Designing a minibinder for a ubiquitin-like domain-containing protein from Emiliania huxleyi

Target sequence: MADEAKPEVNKINVRVKNQGGEEIHFALKSTTKLSKMMQAYADRQGQPVDSFRFVFDGERLNPDHTVDDAGLEDQDSIDAFQEQVGGHADKERAAPSFGK

Starting binder sequence: PPSEYELSEAVERELEALIPKSVAEYEKKGGLAVAQRAMRRLQAEAARLNERIRRAKNPPALILAYDENDPPTPEELRDAMMFYIEVAKAWLAQ

Co-folded model of the target and the binder:
Amino acid sequence: MADEAKPEVNKINVRVKNQGGEEIHFALKSTTKLSKMMQAYADRQGQPVDSFRFVFDGERLNPDHTVDDAGLEDQDSIDAFQEQVGGHADKERAAPSFGK
Amino acid sequence: PPSEYELSEAVERELEALIPKSVAEYEKKGGLAVAQRAMRRLQAEAARLNERIRRAKNPPALILAYDENDPPTPEELRDAMMFYIEVAKAWLAQ
Repeated sequence: MADEAKPEVNKINVRVKNQGGEEIHFALKSTTKLSKMMQAYADRQGQPVDSFRFVFDGERLNPDHTVDDAGLEDQDSIDAFQEQVGGHADKERAAPSFGK
Repeated sequence: PPSEYELSEAVERELEALIPKSVAEYEKKGGLAVAQRAMRRLQAEAARLNERIRRAKNPPALILAYDENDPPTPEELRDAMMFYIEVAKAWLAQ
């Protein structure tokens, strides 16, 4: 028999960390779209999913990709950040104070 | 000093006792909602145990992020519950 056996059961656990140090673990299949995890995260936070940015390995994760598409492996960590409307650099006090 | 092994052992024993019942129920009923309920019960018990050591935060949560049309197998549920016990034990050991 050809060895085109169906993919192994690829259940993985990933974790999402926020800026406050909170960790949430997710169990999902490698074929599951990341939007599932992102929505579950947002639901737990009580905020819209589009208010978060999820970053893995320095790249923003695409909700339409699967776990495999993103290259996520078991026990990988994802960082969650709040997406700011109208974000701007706030390092320079002279520039930000304009428009009083 | 009081042993962290005593707390870890108590957490492991009490959490593990839920697994056979939860998996058996899931094998009979199926459905993502039943599996998710099993995980919530496990995590609620861990939170109760965590209160005994006065941790500032509860142990991390674990969520089953499966599609409803492709729910976990009973073995996958068992594995997720066992994995959560390791998460809870590691949290309590810190």

All structures and binding effects here are computed estimates, which only experiments could confirm.

Design 1. Note on P60E: predicted binding goes down sharply from the starting design, which is the current lead. Binder Pro60 sits in a loop and rests against target Glu23, and with glutamate there the complex has no reliable model. The likely cause is repulsion between two neighboring negative charges.

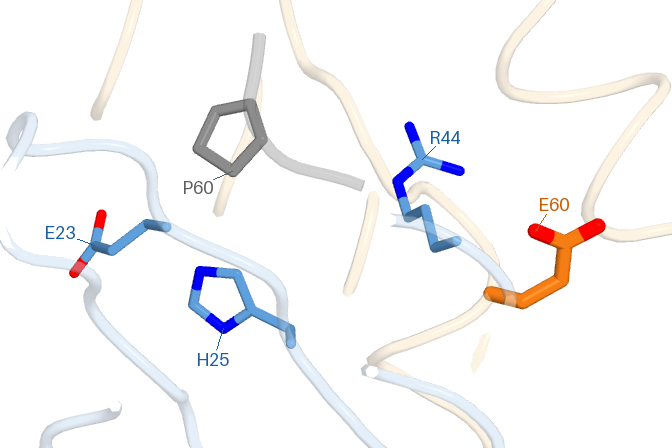
P60E overlaid on the earlier pose near target Glu23 and His25, with the old side chain gray, the new one orange and target residues blue. Each close-up shows one of several predicted models, with close polar atoms joined by dashes; the text follows the consensus of the predictions, so the two can differ.

Design 2. The binder bearing Y66K is predicted to stick to the target worse than the current lead. Loop residue Tyr66 lies against target Ala27, Leu28 and Lys29, while the lysine variant's placement is uncertain. The swap removes a broad aromatic surface and puts a positive charge near Lys29, and either could hurt.

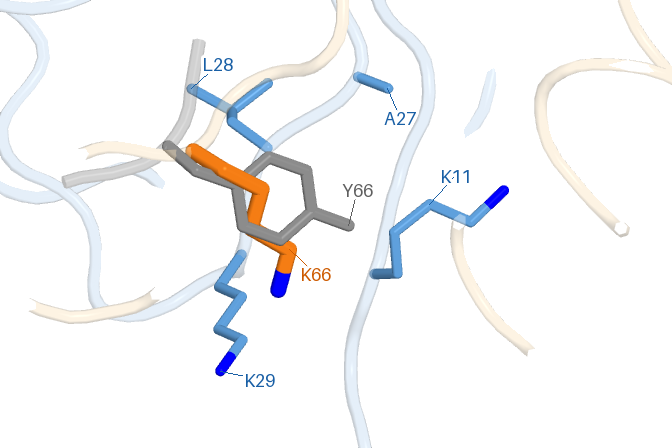
Y66K overlaid on the earlier pose, with target Ala27, Leu28 and Lys29.

Design 3. Status of A61P: predicted affinity is about level with the current lead. Binder Ala61, in the strand, makes a backbone hydrogen bond with target His25. Proline keeps that bond and adds contact with target Ile24 and Arg44, while binder Asp67 meets target Lys36. The extra contacts bring no clear gain, so alanine stays.

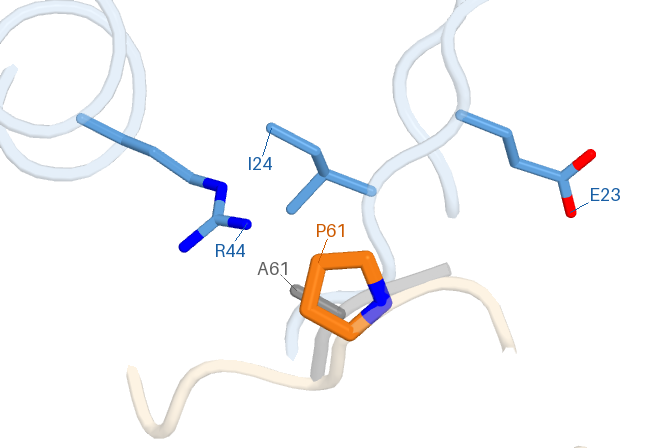
A61P beside target Glu23, Ile24 and Arg44.

Design 4. Of the current lead and the A65Y variant, the better predicted binder is the lead. Binder Ala65, in the loop after the strand, hydrogen-bonds through its backbone to target Ala27 and touches Met37 on a target helix. The tyrosine variant has no dependable pose, perhaps because its ring is too large for a space that suits a methyl group.

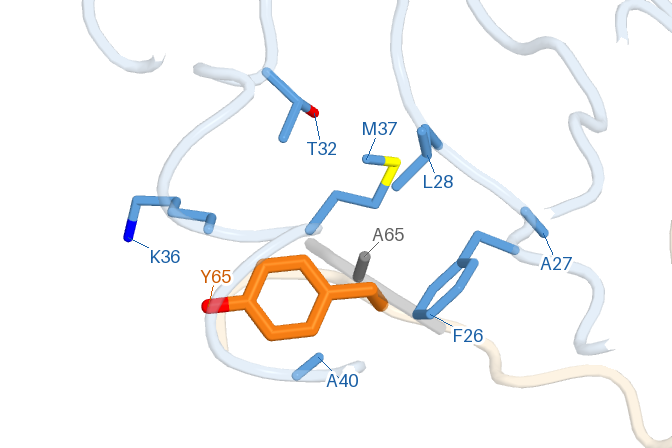
A65Y among target Phe26, Ala27, Lys36 and Met37.

Design 5. Note on I63K: predicted binding falls steeply. Binder Ile63 anchors the strand, with backbone hydrogen bonds to target His25 and Ala27 and side-chain packing against Ile24, Phe26 and Arg44. With lysine, no convincing complex emerges. A charged group is probably costly on this largely hydrophobic patch, especially near a positive arginine.

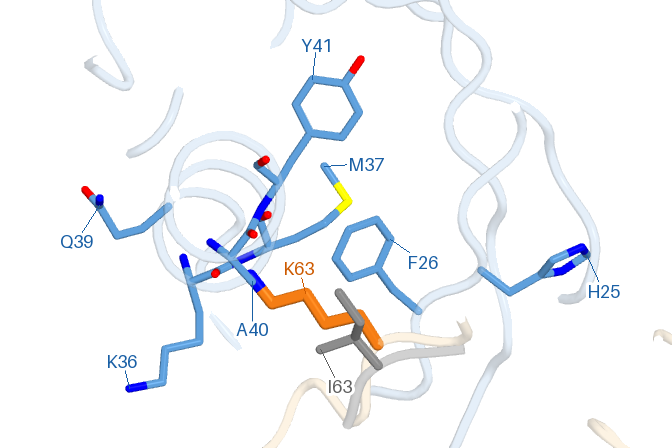
I63K overlaid on the earlier pose, with target His25, Phe26, Met37 and Ala40.

Design 6. The binder bearing V87Q is expected to hold the target about as well as the current lead. Val87, on the binder's fourth helix, touches target His25, and glutamine does the same. Binder Leu62 also picks up contact with target Phe26. The position seems to accept a polar side chain, but without a clear benefit the swap is not kept.

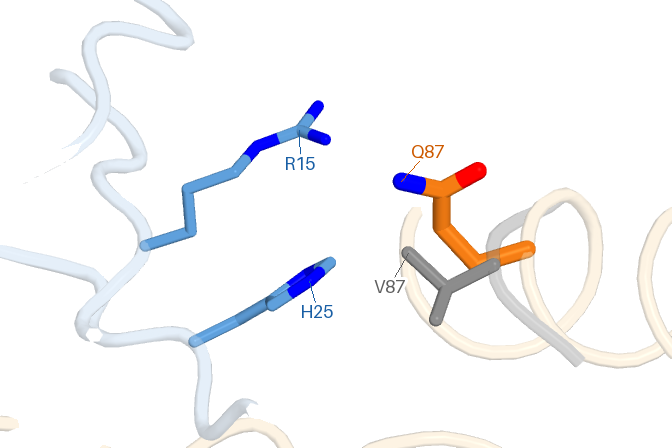
V87Q beside target Arg15 and His25.

Design 7. Status of Y66R: predicted affinity is greatly diminished versus the current lead. Binder Tyr66 spans target Ala27 through Lys29, whereas the arginine variant cannot be placed with confidence. Like lysine, arginine is flexible and positive, and it seems a poor substitute for a rigid ring here.

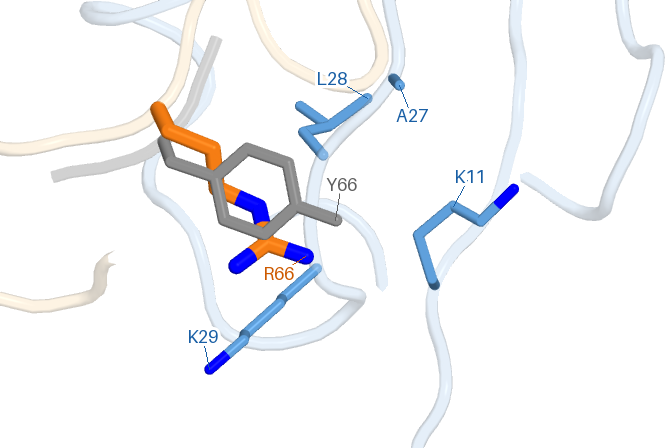
Y66R overlaid on the earlier pose, with target Lys11, Ala27, Leu28 and Lys29.

Design 8. Of the current lead and the V87S variant, neither is clearly the better predicted binder. Serine only grazes target His25, where valine sits against it, while binder Leu62 and Asp67 gain contacts with target Phe26 and Lys36, respectively. Together with the glutamine result, this suggests that little depends on this side chain. Valine remains.

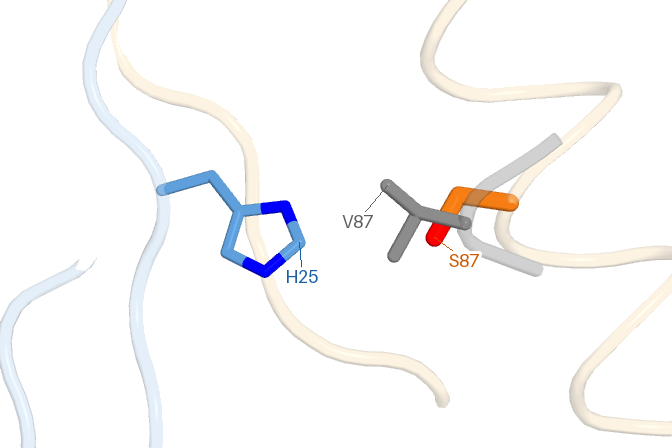
V87S beside target His25.

Design 9. Note on I63R: predicted binding drops a long way. Binder Ile63 fits against target Ile24, Phe26 and Arg44, and the arginine variant yields no trustworthy pose. Despite its long aliphatic stem, arginine probably cannot reproduce the compact nonpolar packing, and its charge may repel Arg44.

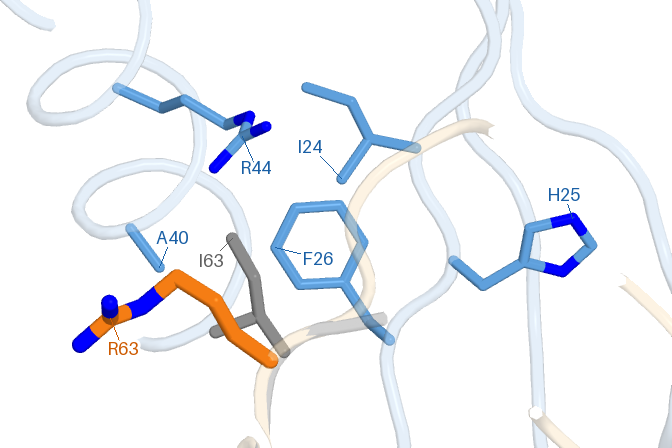
I63R overlaid on the earlier pose, with target Ile24, Phe26 and Arg44.

Design 10. The binder bearing L64K is predicted to grip the target less well than the current lead. Binder Leu64, in the strand, only brushes target Ala27, yet lysine leaves the pose in doubt. So light a contact does not explain the loss. Leucine may instead help hold the binder's own strand in place.

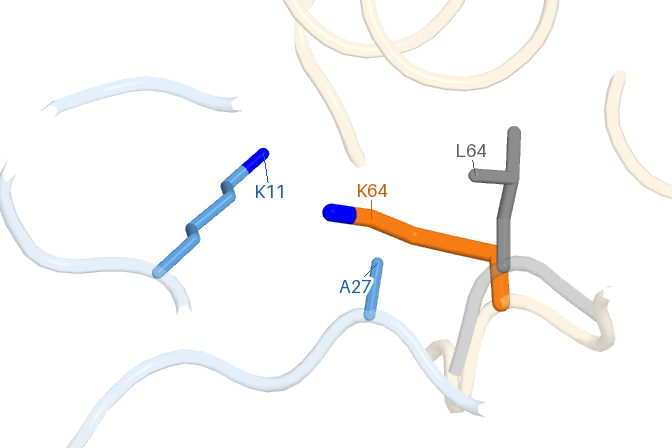
L64K near target Lys11 and Ala27.

Design 11. Status of P60R: predicted affinity is greatly improved over the current lead. Where the loop proline simply touches target Glu23, arginine keeps the contact and adds a salt bridge. Binder Asn58 also comes against target Glu22. Set beside the glutamate result in design 1, this points to charge complementarity at an acidic part of the target strand. The P60R variant becomes the current lead.

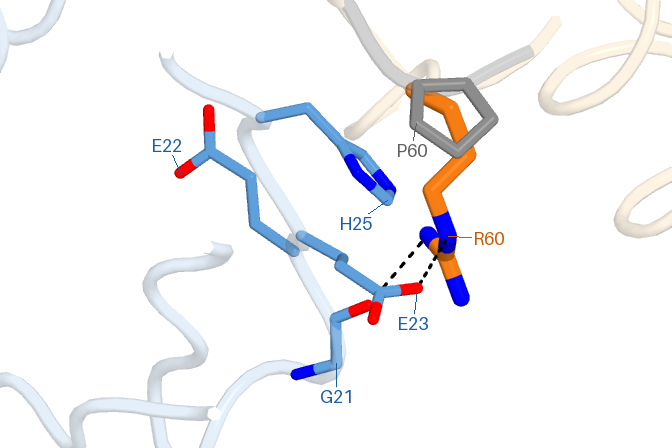
P60R near target Glu22, Glu23 and His25.

Design 12. Of the current lead and its D67E variant, the lead is by far the better predicted binder. In the lead, loop residue Asp67 lies against target Lys36, but with glutamate the binding arrangement is unresolved. The charge is unchanged, so the extra methylene may upset the local fit or the loop's shape. The contacts alone do not explain so large a loss.

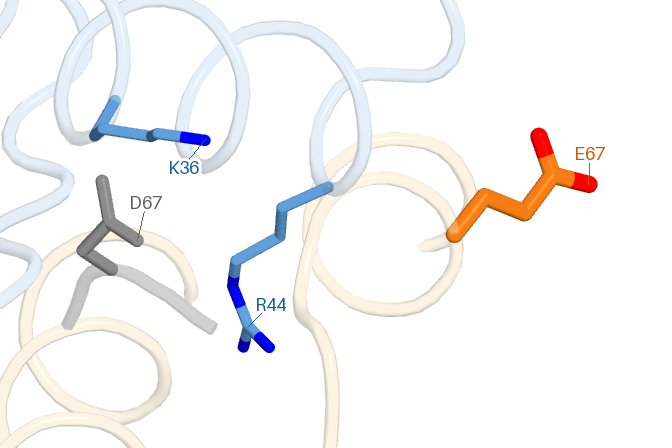
D67E overlaid on the earlier pose, with target Lys36 and Arg44.

Design 13. Note on I63A: predicted binding goes down heavily. Alanine lacks most of the bulk that binder Ile63 sets against target Ile24, Phe26 and Arg44, and the modelled complex becomes unreliable. Since this swap adds no charge, it suggests that the position needs enough hydrophobic volume to cover the patch.

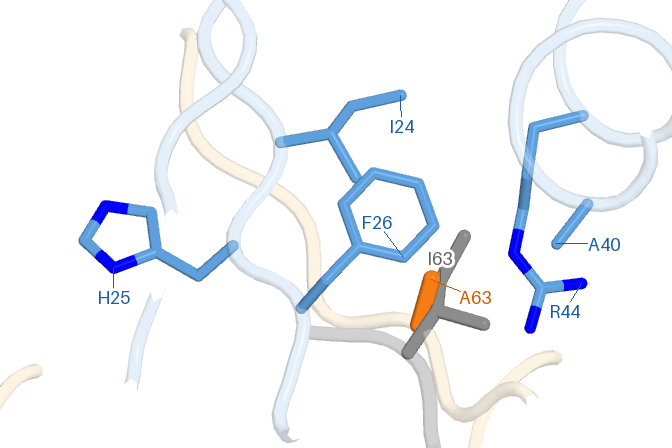
I63A facing target Ile24, Phe26, Ala40 and Arg44.

Design 14. The binder bearing F83I is predicted to stick far worse than the current lead. Phe83, on the binder's fourth helix, rests on target Asn13 and Gln75, and the isoleucine variant finds no assured pose. Both side chains are hydrophobic, so shape probably matters: a flat ring can lie against amide groups that a shorter, branched chain may not reach.

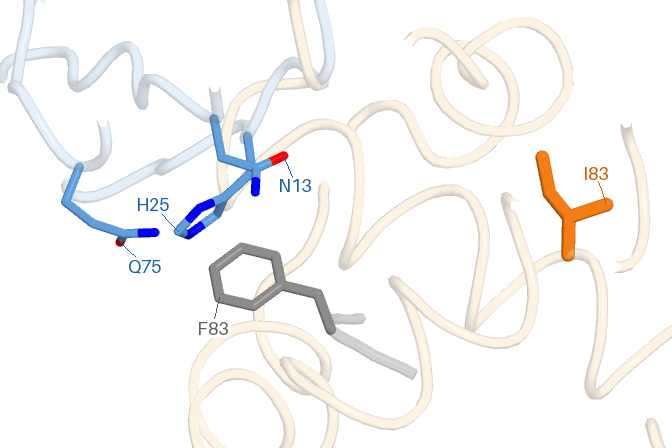
F83I overlaid on the earlier pose, with target Asn13, His25 and Gln75.

Design 15. Status of Y66L: predicted affinity is much reduced from the current lead. Leucine replaces the binder ring that covers target Ala27, Leu28 and Lys29, and the fit becomes uncertain. Leucine is neutral, so positive charge cannot explain every loss at this position. All three replacements lack tyrosine's ring and hydroxyl, which is the likelier common cause.

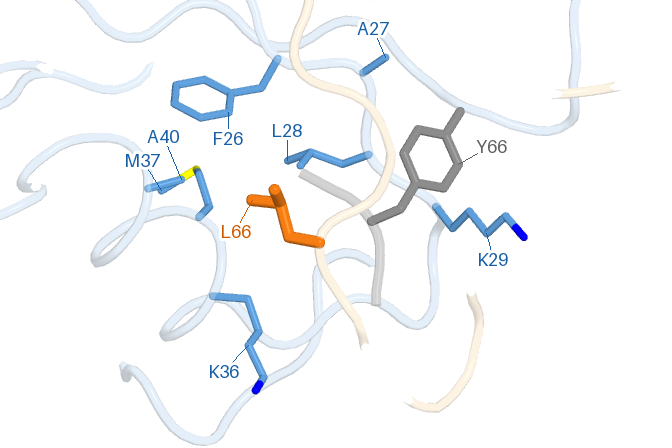
Y66L near target Ala27, Leu28 and Lys29.

Design 16. Of the current lead and its A61V variant, the better predicted binder is the variant. Valine retains alanine's backbone hydrogen bond to target His25 and adds packing against Ile24 and Arg44. Proline reaches the same residues in design 3 without a gain, so contacts alone do not explain the difference. Valine's branched side chain favors strand geometry, which may help. The new lead carries P60R and A61V.

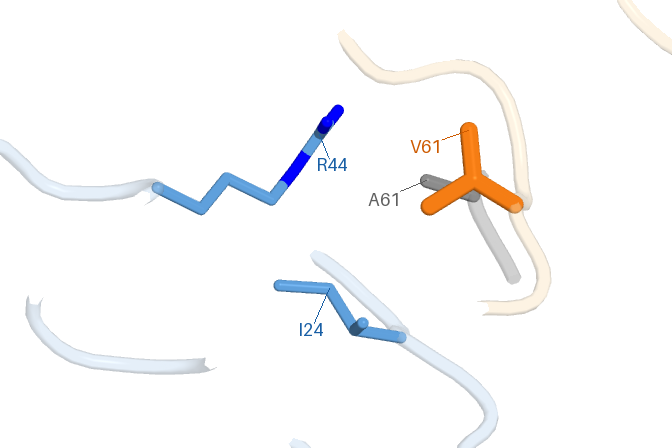
A61V beside target Ile24 and Arg44.

Design 17. Note on I63P: predicted binding plunges. In the current lead, binder Ile63 contacts target Ile24 and Phe26 and still hydrogen-bonds to His25 and Ala27. The proline variant gives no credible complex. Proline has no backbone NH to donate, so it probably disrupts the strand pairing as well as the hydrophobic packing.

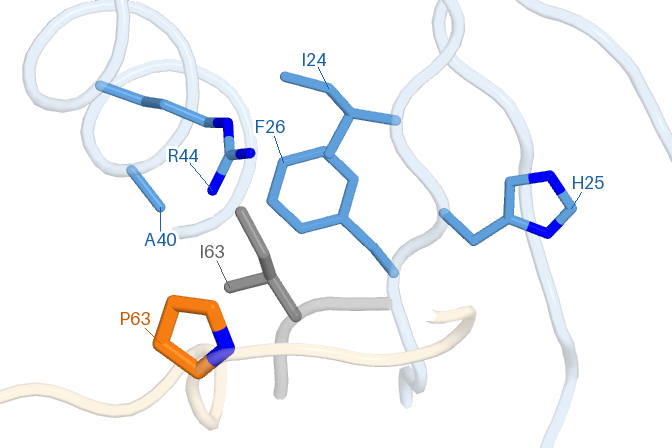
I63P near target Ile24, His25 and Phe26.

Design 18. The binder bearing R60L is expected to hold the target more weakly than the current lead. Binder Arg60 touches target Glu23 and forms a salt bridge with it, whereas leucine makes no lasting contact with the target. This supports the inference that arginine helps through its charge, which nonpolar bulk cannot replace.

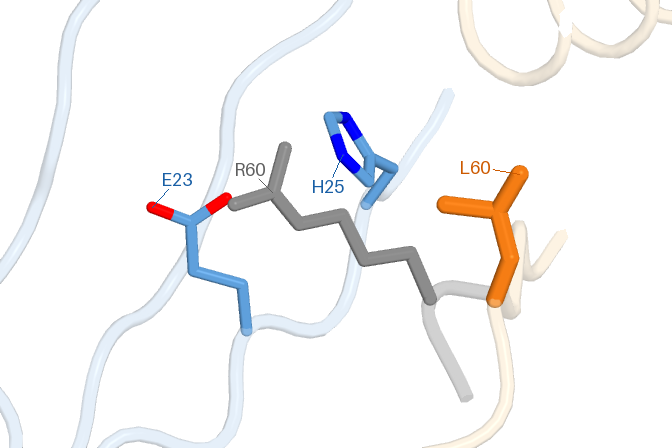
R60L near target Glu23 and His25.

Design 19. Status of A65G: predicted affinity is far below that of the current lead. Binder Ala65 here tucks against target Phe26 and Met37 while its backbone bonds to Ala27. With glycine, the pose is doubtful. Losing the methyl group probably leaves a gap and loosens the loop. As tyrosine also lowers predicted binding, this site appears selective about size.

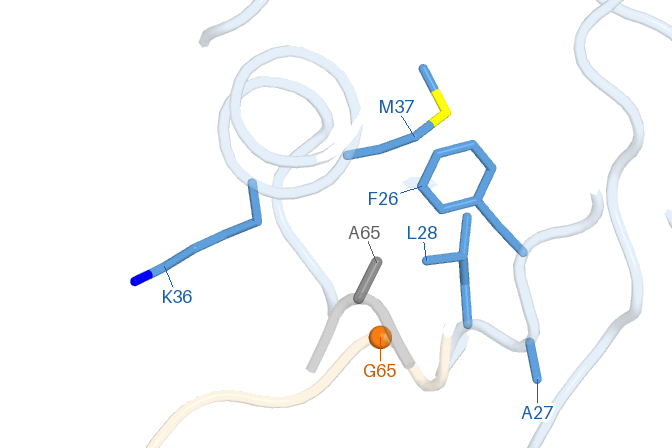
A65G near target Phe26, Ala27 and Met37.

The best design overall is design 16, which carries P60R and A61V. It is predicted to bind far better than the starting design, and its interface is modelled with confidence.

Final binder sequence: PPSEYELSEAVERELEALIPKSVAEYEKKGGLAVAQRAMRRLQAEAARLNERIRRAKNPRVLILAYDENDPPTPEELRDAMMFYIEVAKAWLAQ

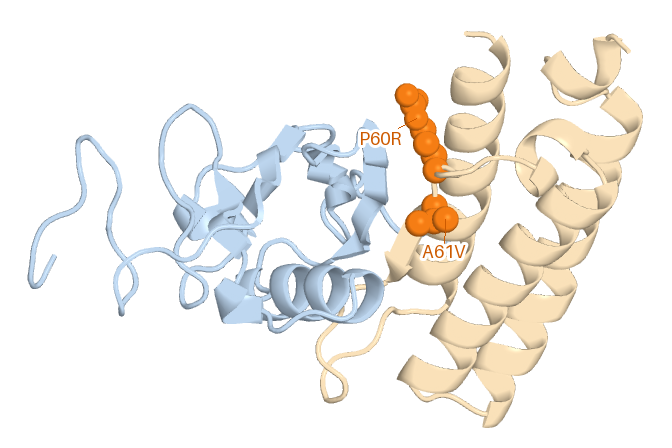
The whole final complex, with the target pale blue, the binder pale orange and the changed side chains, Arg60 and Val61, as orange spheres.

The predictions favor a binder that pairs its backbone with the target strand at His25 and Ala27, using binder positions 61, 63 and 65. Position 63 does best with isoleucine against target Ile24 and Phe26, and charged residues, alanine and proline are all strongly disfavored there. Position 61 favors valine against target Ile24 and Arg44. Position 65 favors alanine against target Phe26 and Met37, with both glycine and a large ring to be avoided.

Around this strand, the predictions favor arginine at binder position 60, opposite target Glu23, over an acidic or nonpolar residue. They also favor two aromatic side chains: binder Tyr66 along target Ala27 to Lys29, and binder Phe83 against target Asn13 and Gln75. Binder Asp67, beside target Lys36, is preferred to the longer glutamate, and binder Leu64 to lysine. Binder Asp70 forms a modelled salt bridge with target Lys29, though no swap tests its value. Binder position 87, near target His25, is the most forgiving of those tested, with valine, glutamine and serine giving similar predicted binding.